# Designing a minibinder against serine peptidase inhibitor, Kazal type 4

The target is serine peptidase inhibitor, Kazal type 4, from Actinopterygii.

Target sequence: MSTGVLLFGLLLLLTSGAEGSYGSTRTPVCAELAEILACPMNLAPVCGSDGNTYANECLLCVERLRTKSEILITRDGGC

Starting binder: DGEKLKKVKLIAKIHKKHAAYYKEKLPPKEAEKIIATAAKTMKHIMLDILNEEDVEEEEKKEIEKAIKEFDEYNKKVFEELKKRN

Computed backbone of the complex, before any changes:
Amino acid sequence: MSTGVLLFGLLLLLTSGAEGSYGSTRTPVCAELAEILACPMNLAPVCGSDGNTYANECLLCVERLRTKSEILITRDGGC
Amino acid sequence: DGEKLKKVKLIAKIHKKHAAYYKEKLPPKEAEKIIATAAKTMKHIMLDILNEEDVEEEEKKEIEKAIKEFDEYNKKVFEELKKRN
Repeated sequence: MSTGVLLFGLLLLLTSGAEGSYGSTRTPVCAELAEILACPMNLAPVCGSDGNTYANECLLCVERLRTKSEILITRDGGC
Repeated sequence: DGEKLKKVKLIAKIHKKHAAYYKEKLPPKEAEKIIATAAKTMKHIMLDILNEEDVEEEEKKEIEKAIKEFDEYNKKVFEELKKRN
């Protein structure tokens, strides 16, 4: 790997390929349940890139859909 | 004809079930954060429904009343959580 490729590879690893090494930042998977506002009640909190703690990923997806904002999950668990 | 009002009332009903569950399962400060975020999102959705162009004036008044009751419910929840802190 050349120096330039290593820098891009490291950045990609920080966002996708090295998830096991630096945490859980990720794009939420927004299912049809969020579109029809029928999210489950389960507690699996996630911290949004907007600084809000969501009870689960589905509720974060409702806010993404409403605002048309690209809210990411910055960590599992609350902020 | 009341389809939008039904949607607003359903959103409120689901939120109340979620809020009651989170209030019971979480420490008060964590419950407050999660319920406040959900309440804000749901209220904005209710307001978007209220402002749709095809909402009849009579239904609009009923939706406004439902949103007010939703706010009062959440206020009571937050007051209860503050007492438990």

Every structure and every change in binding described here comes from computation, not from measurement.

## I to W at position 45

Problem: The reference, meaning the best design so far, is initially the starting binder. Its I45, in helix 2, rests against target L37 and R66. What does W do here?

Solution: It is predicted to weaken binding greatly. No reliable bound structure emerges; the indole ring may be too bulky.

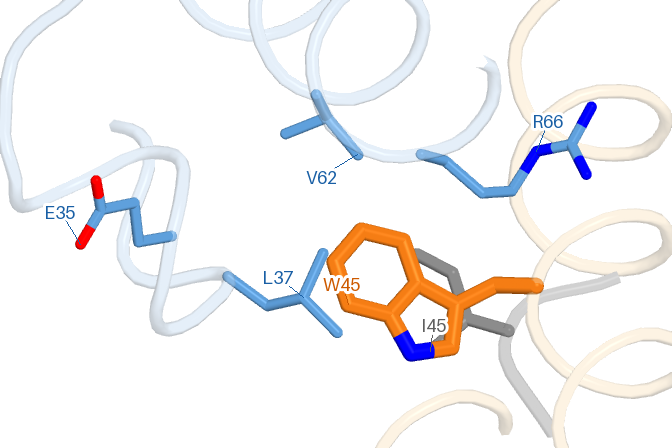
I to W at position 45 near target L37, V62 and R66, with the old side chain gray, the new one orange and target residues blue. In every panel, a dashed line is a polar contact in that particular model; some don't hold up in repeat predictions, and the text doesn't count them.

## D to M at position 48

Problem: Binder D48, in helix 2, only grazes target R66. How does an uncharged M fare?

Solution: The design is a much poorer predicted binder. It cannot be placed confidently on the target, which so faint an original contact does not explain.

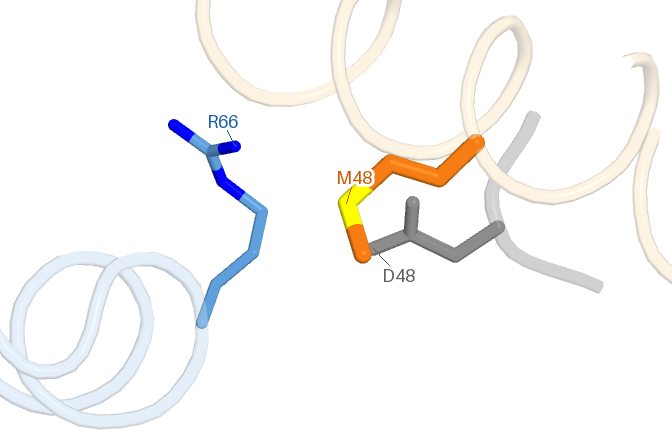
D to M at position 48, beside target R66.

## I to L at position 11, Y to H at position 22

Problem: In binder helix 1, I11 touches target L37, while Y22 contacts target M41, L43 and A55 and hydrogen-bonds to the M41 backbone. What if both change?

Solution: Predicted binding is far weaker, with no dependable complex. Hydrophobic packing may suffer, but neither replacement can be blamed alone.

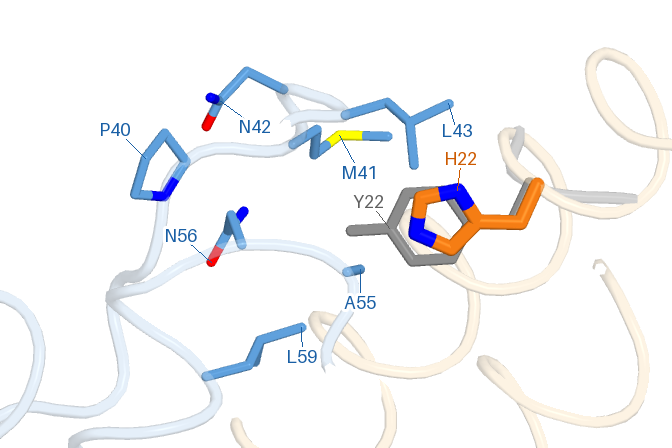
Y to H at position 22, near target M41, L43 and A55.

## I to L at positions 11 and 34

Problem: Binder I11 meets target L37, and binder I34, in helix 2, lies against target T53 and A55. What follows when both become L?

Solution: The pair is predicted to weaken binding sharply, leaving the bound arrangement uncertain. As I and L are isomers, shape probably matters at one or both sites.

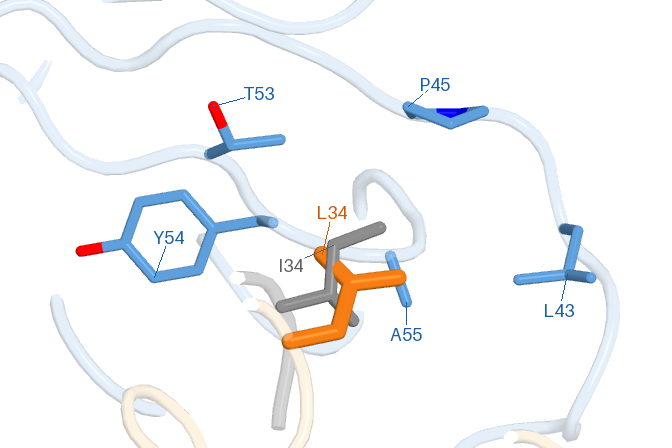
I to L at position 34, near target T53, Y54 and A55.

## Y to W at position 22

Problem: Binder Y22 hydrogen-bonds to the target's M41 backbone and sits against M41, L43 and A55. How does W compare?

Solution: This is a much better predicted binder and becomes the reference. W22 keeps the hydrogen bond and the L43 and A55 contacts, trading packing on M41 for target L59. The larger ring probably fills this hydrophobic patch better while still offering a donor.

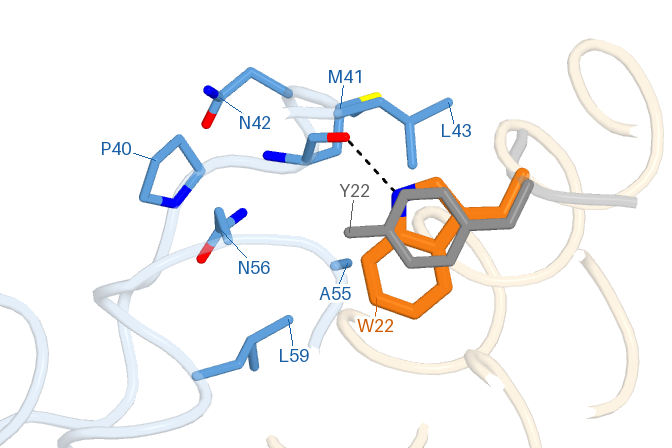
Y to W at position 22, near target M41, L43, A55 and L59.

## K to V at position 17, K to I at position 25

Problem: In binder helix 1, K17 leans on target M41 and K25 brushes target L43. What do two branched hydrophobic residues do?

Solution: They are predicted to weaken binding greatly. No trustworthy complex is available to show why, though lost charge or the low helix propensity of V could contribute.

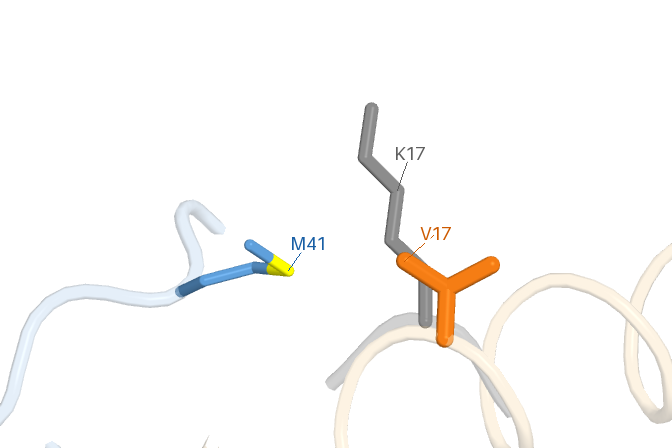
K to V at position 17, beside target M41.

## H to G at position 44

Problem: Binder H44, in helix 2, lies against target R66 and hydrogen-bonds to it. What happens without this side chain?

Solution: The replacement is predicted to strengthen binding and is carried forward. G44 hardly reaches R66, but binder D48 gains a salt bridge to it, while binder H18 loses its hydrogen bond to the target's C39 backbone. Removing the ring may let R66 settle more comfortably.

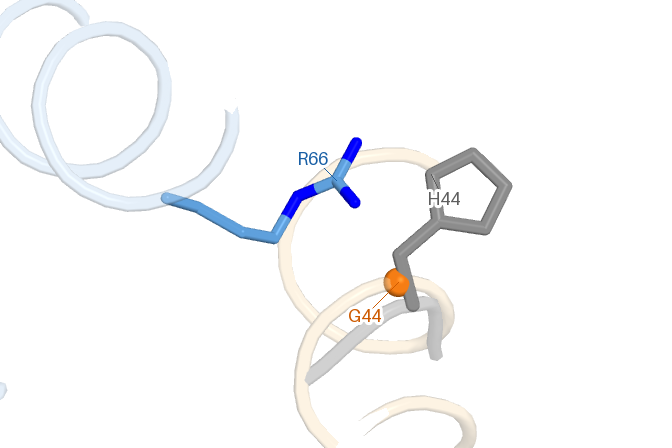
H to G at position 44, beside target R66.

## I to W at position 45, alongside G44

Problem: Binder I45 still touches target L37 and R66. How does W fare now that the reference carries W22 and G44?

Solution: The result is a much poorer predicted binder. W45 meets the same partners and binder H18 regains its bond to target C39, so the contacts do not explain the loss. Both designs with W45 suggest that the ring fits poorly.

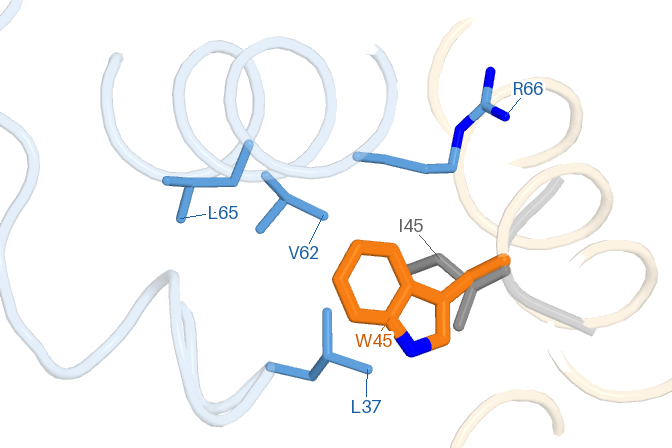
I to W at position 45, near target L37, V62, L65 and R66.

## H to F at position 18, I to F at position 34

Problem: Binder H18, in helix 1, contacts target M41, and binder I34 contacts target T53 and A55. What does F at both sites do?

Solution: Predicted binding falls steeply, and no credible placement is found. Lost polarity at 18 or crowding at 34 could be responsible.

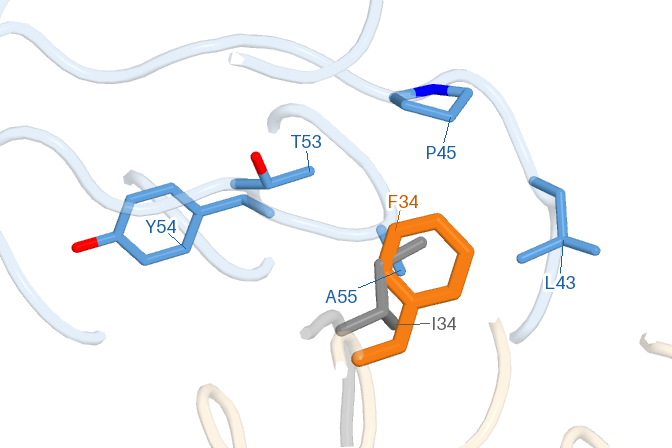
I to F at position 34, near target T53, Y54 and A55.

## I to R at position 14, H to R at position 18

Problem: In binder helix 1, I14 has no lasting target contact and H18 rests on target M41. What comes of two arginines?

Solution: The design is a better predicted binder and the new reference. R14 hydrogen-bonds to the target's L37 backbone and touches A38; R18 bonds to its C39 backbone and retains the M41 contact. Binder K33 also gains contact with target T53. Long hydrogen-bond donors plausibly suit this loop's exposed carbonyls, though the credit cannot be divided.

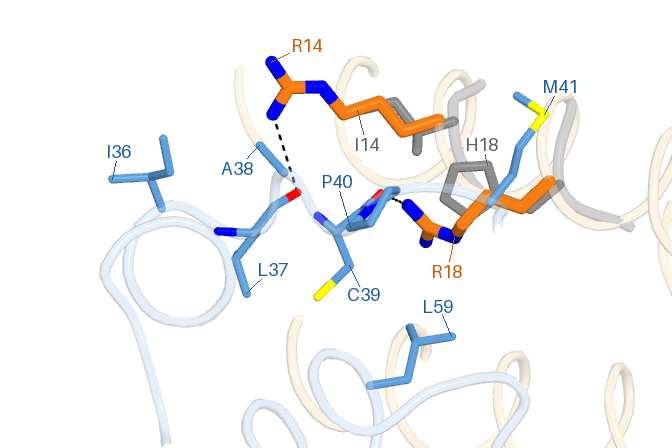
I to R at position 14 and H to R at position 18, near target L37, A38, C39 and M41.

## L to F at position 26, T to P at position 37

Problem: L26, in the binder's loop, touches target L43. Binder T37, in helix 2, contacts target N52 and Y54 and hydrogen-bonds to the T53 backbone. What if both are replaced?

Solution: Binding is predicted to weaken greatly. F26 still meets L43, but P37 keeps only N52. Binder R14 loses its bond to target L37, and binder K33 leaves T53. Proline lacks the hydroxyl and may distort the helix, though F26 could also contribute.

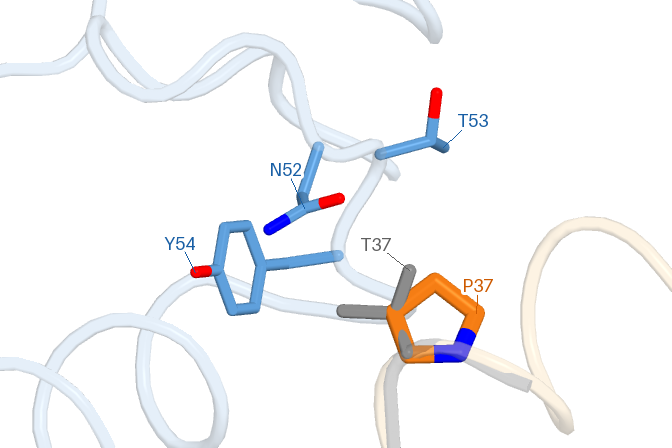
T to P at position 37, near target N52, T53 and Y54.

## K to W at position 17, K to T at position 40

Problem: Binder K17 lies on target M41, while K40, in binder helix 2, has no consistent target partner. How do W and T compare?

Solution: Predicted binding is about the same, so the reference stays. W17 only skims M41, and T40 grazes target R66, apparently adding little.

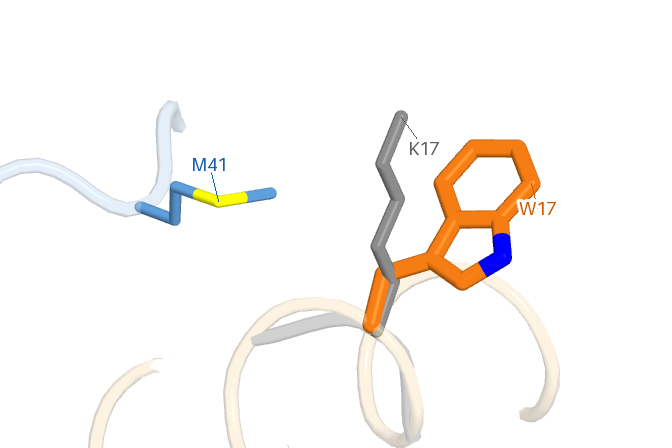
K to W at position 17, beside target M41.

## T to Y at position 41

Problem: Binder T41, in helix 2, sits against V62 and E63 of a target helix and hydrogen-bonds to E63. What does Y do?

Solution: It makes a far poorer predicted binder. Y41 bonds to target N52 instead and contacts N52, Y54 and E63. Binder T37 loses target T53 and Y54, and binder K33 loses T53. The large ring seems to displace its neighbors from the target strand.

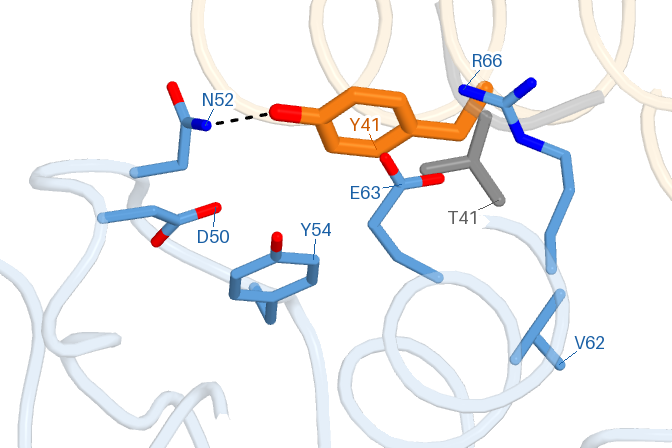
T to Y at position 41, near target N52, Y54, V62 and E63.

## M to L at position 42, D to P at position 48

Problem: In binder helix 2, M42 brushes target L59 and V62, and D48 now only grazes target R66. What is the effect of replacing both?

Solution: Predicted binding is essentially unchanged, and neither is kept. Neither new residue holds a target contact, and binder T37 loses its bond to target T53. Both positions appear peripheral in this reference.

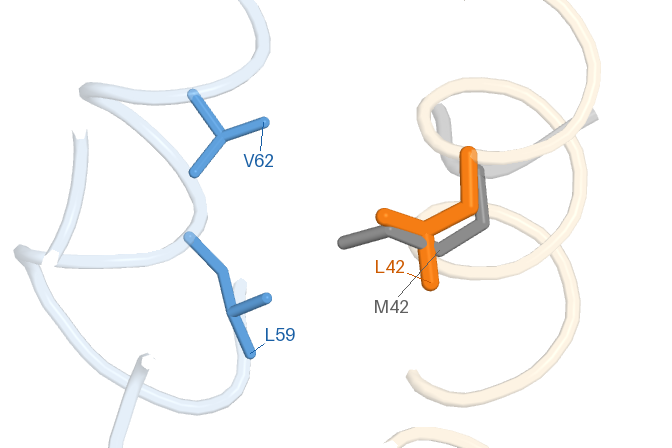
M to L at position 42, near target L59 and V62.

## Y to A at position 21, K to F at position 33

Problem: Binder Y21, in helix 1, rests on target M41, and binder K33, in helix 2, on target T53. How do A and F fare?

Solution: Together they are predicted to weaken binding. A21 scarcely reaches M41 and F33 has no stable partner, although binder K25 gains packing against target L43. Either lost contact could account for the decline.

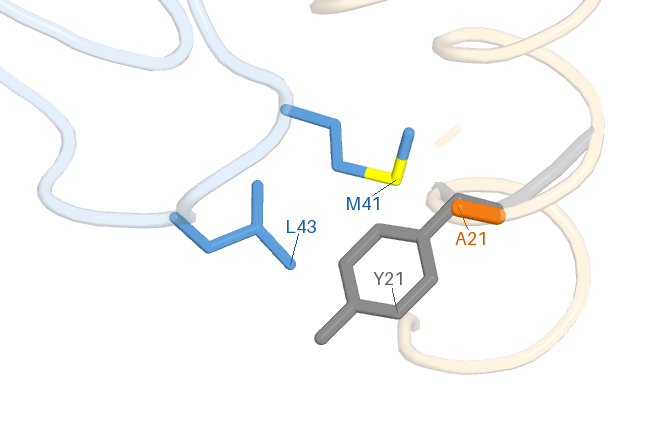
Y to A at position 21, near target M41 and L43.

## K to E at position 33

Problem: Binder K33 touches target T53. What does reversing its charge do?

Solution: The design is a comparable predicted binder, and the reference stands. E33 keeps the contact and adds a hydrogen bond to T53, suggesting that neither the charge nor this bond matters much.

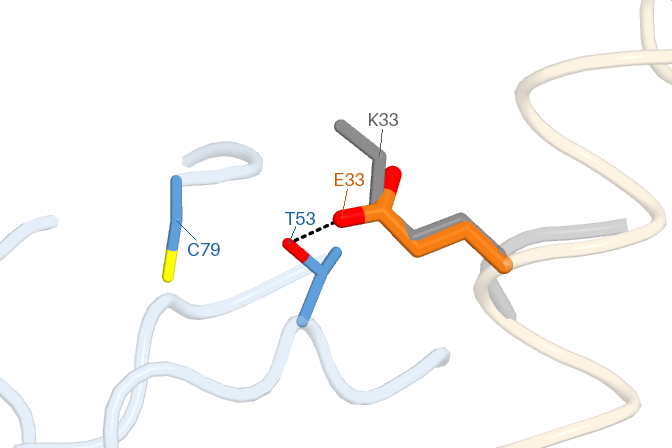
K to E at position 33, near target T53 and C79.

## K to M at position 33, I to P at position 34

Problem: Binder K33 and I34 both meet target T53, and I34 also meets target A55. What happens with M and P?

Solution: A large loss of binding is predicted. M33 contacts target N52 and T53, while P34 keeps only A55. Reduced packing and helix strain from proline are plausible causes, though its effect is not isolated.

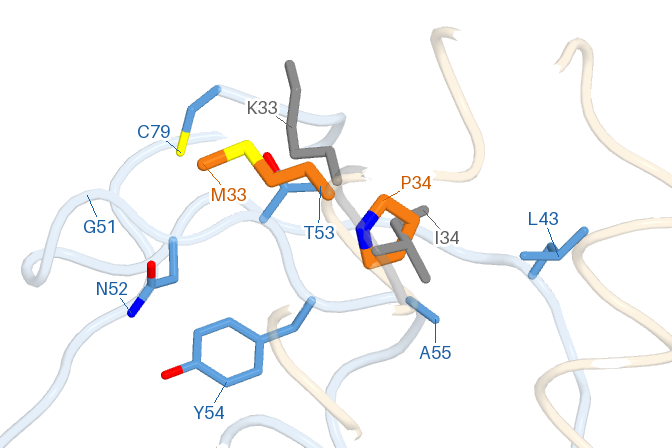
K to M at position 33 and I to P at position 34, near target N52, T53 and A55.

## K to V at position 25

Problem: Binder K25 makes glancing contact with target L43. How does V compare?

Solution: Predicted binding stays about level, so K25 remains. V25 is just as marginal against L43, probably burying little extra surface.

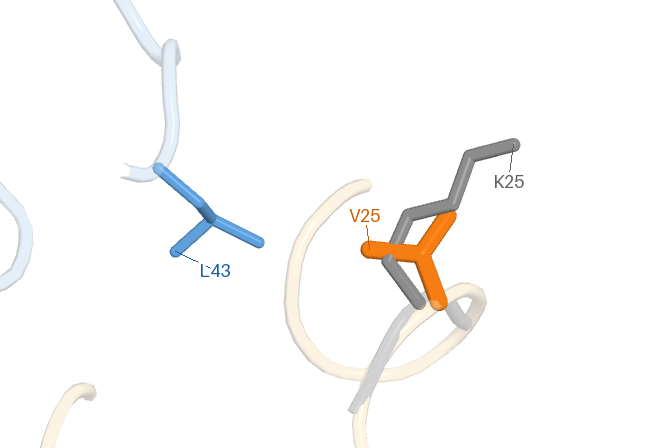
K to V at position 25, beside target L43.

## What the target wants from a binder

The best design, a far better predicted binder than the start, carries I to R at position 14, H to R at position 18, Y to W at position 22 and H to G at position 44.

Final sequence: DGEKLKKVKLIAKRHKKRAAYWKEKLPPKEAEKIIATAAKTMKGIMLDILNEEDVEEEEKKEIEKAIKEFDEYNKKVFEELKKRN

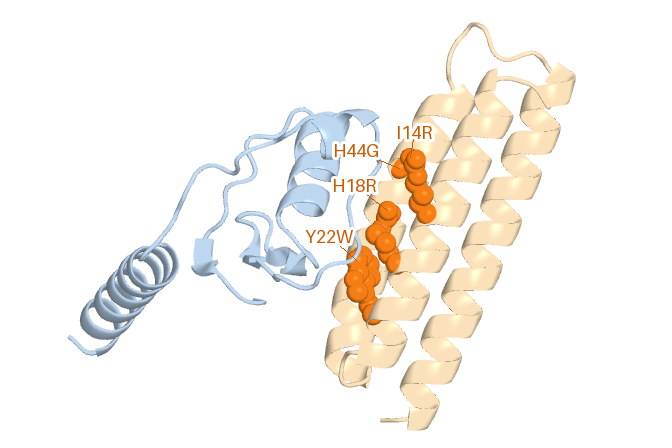
The whole final complex, with the target pale blue, the binder pale orange and side chains that differ from the start as orange spheres.

On binder helix 1, the predictions favor a large aromatic donor, W22, which bonds to the target's M41 backbone and covers L43, A55 and L59. They also favor long donors, R14 and R18 together, facing the backbone of target L37 and C39. Around these, binder I11 packs against target L37, binder K17 and Y21 against M41, and binder L26 against L43.

On helix 2, they favor keeping compact side chains: I34 and T37 against the target strand at N52 to Y54, T41 against target V62 and E63, and I45 against target L37 and R66. G is preferred to H at 44. Binder positions 25, 33, 40 and 42 tolerate some change without predicted gain.

The predictions argue against large rings at 41 and 45 and, in the starting binder, M at 48. Proline at 34 or 37, other replacements of I34, and L at 11 also look unfavorable, although that evidence comes only from paired replacements.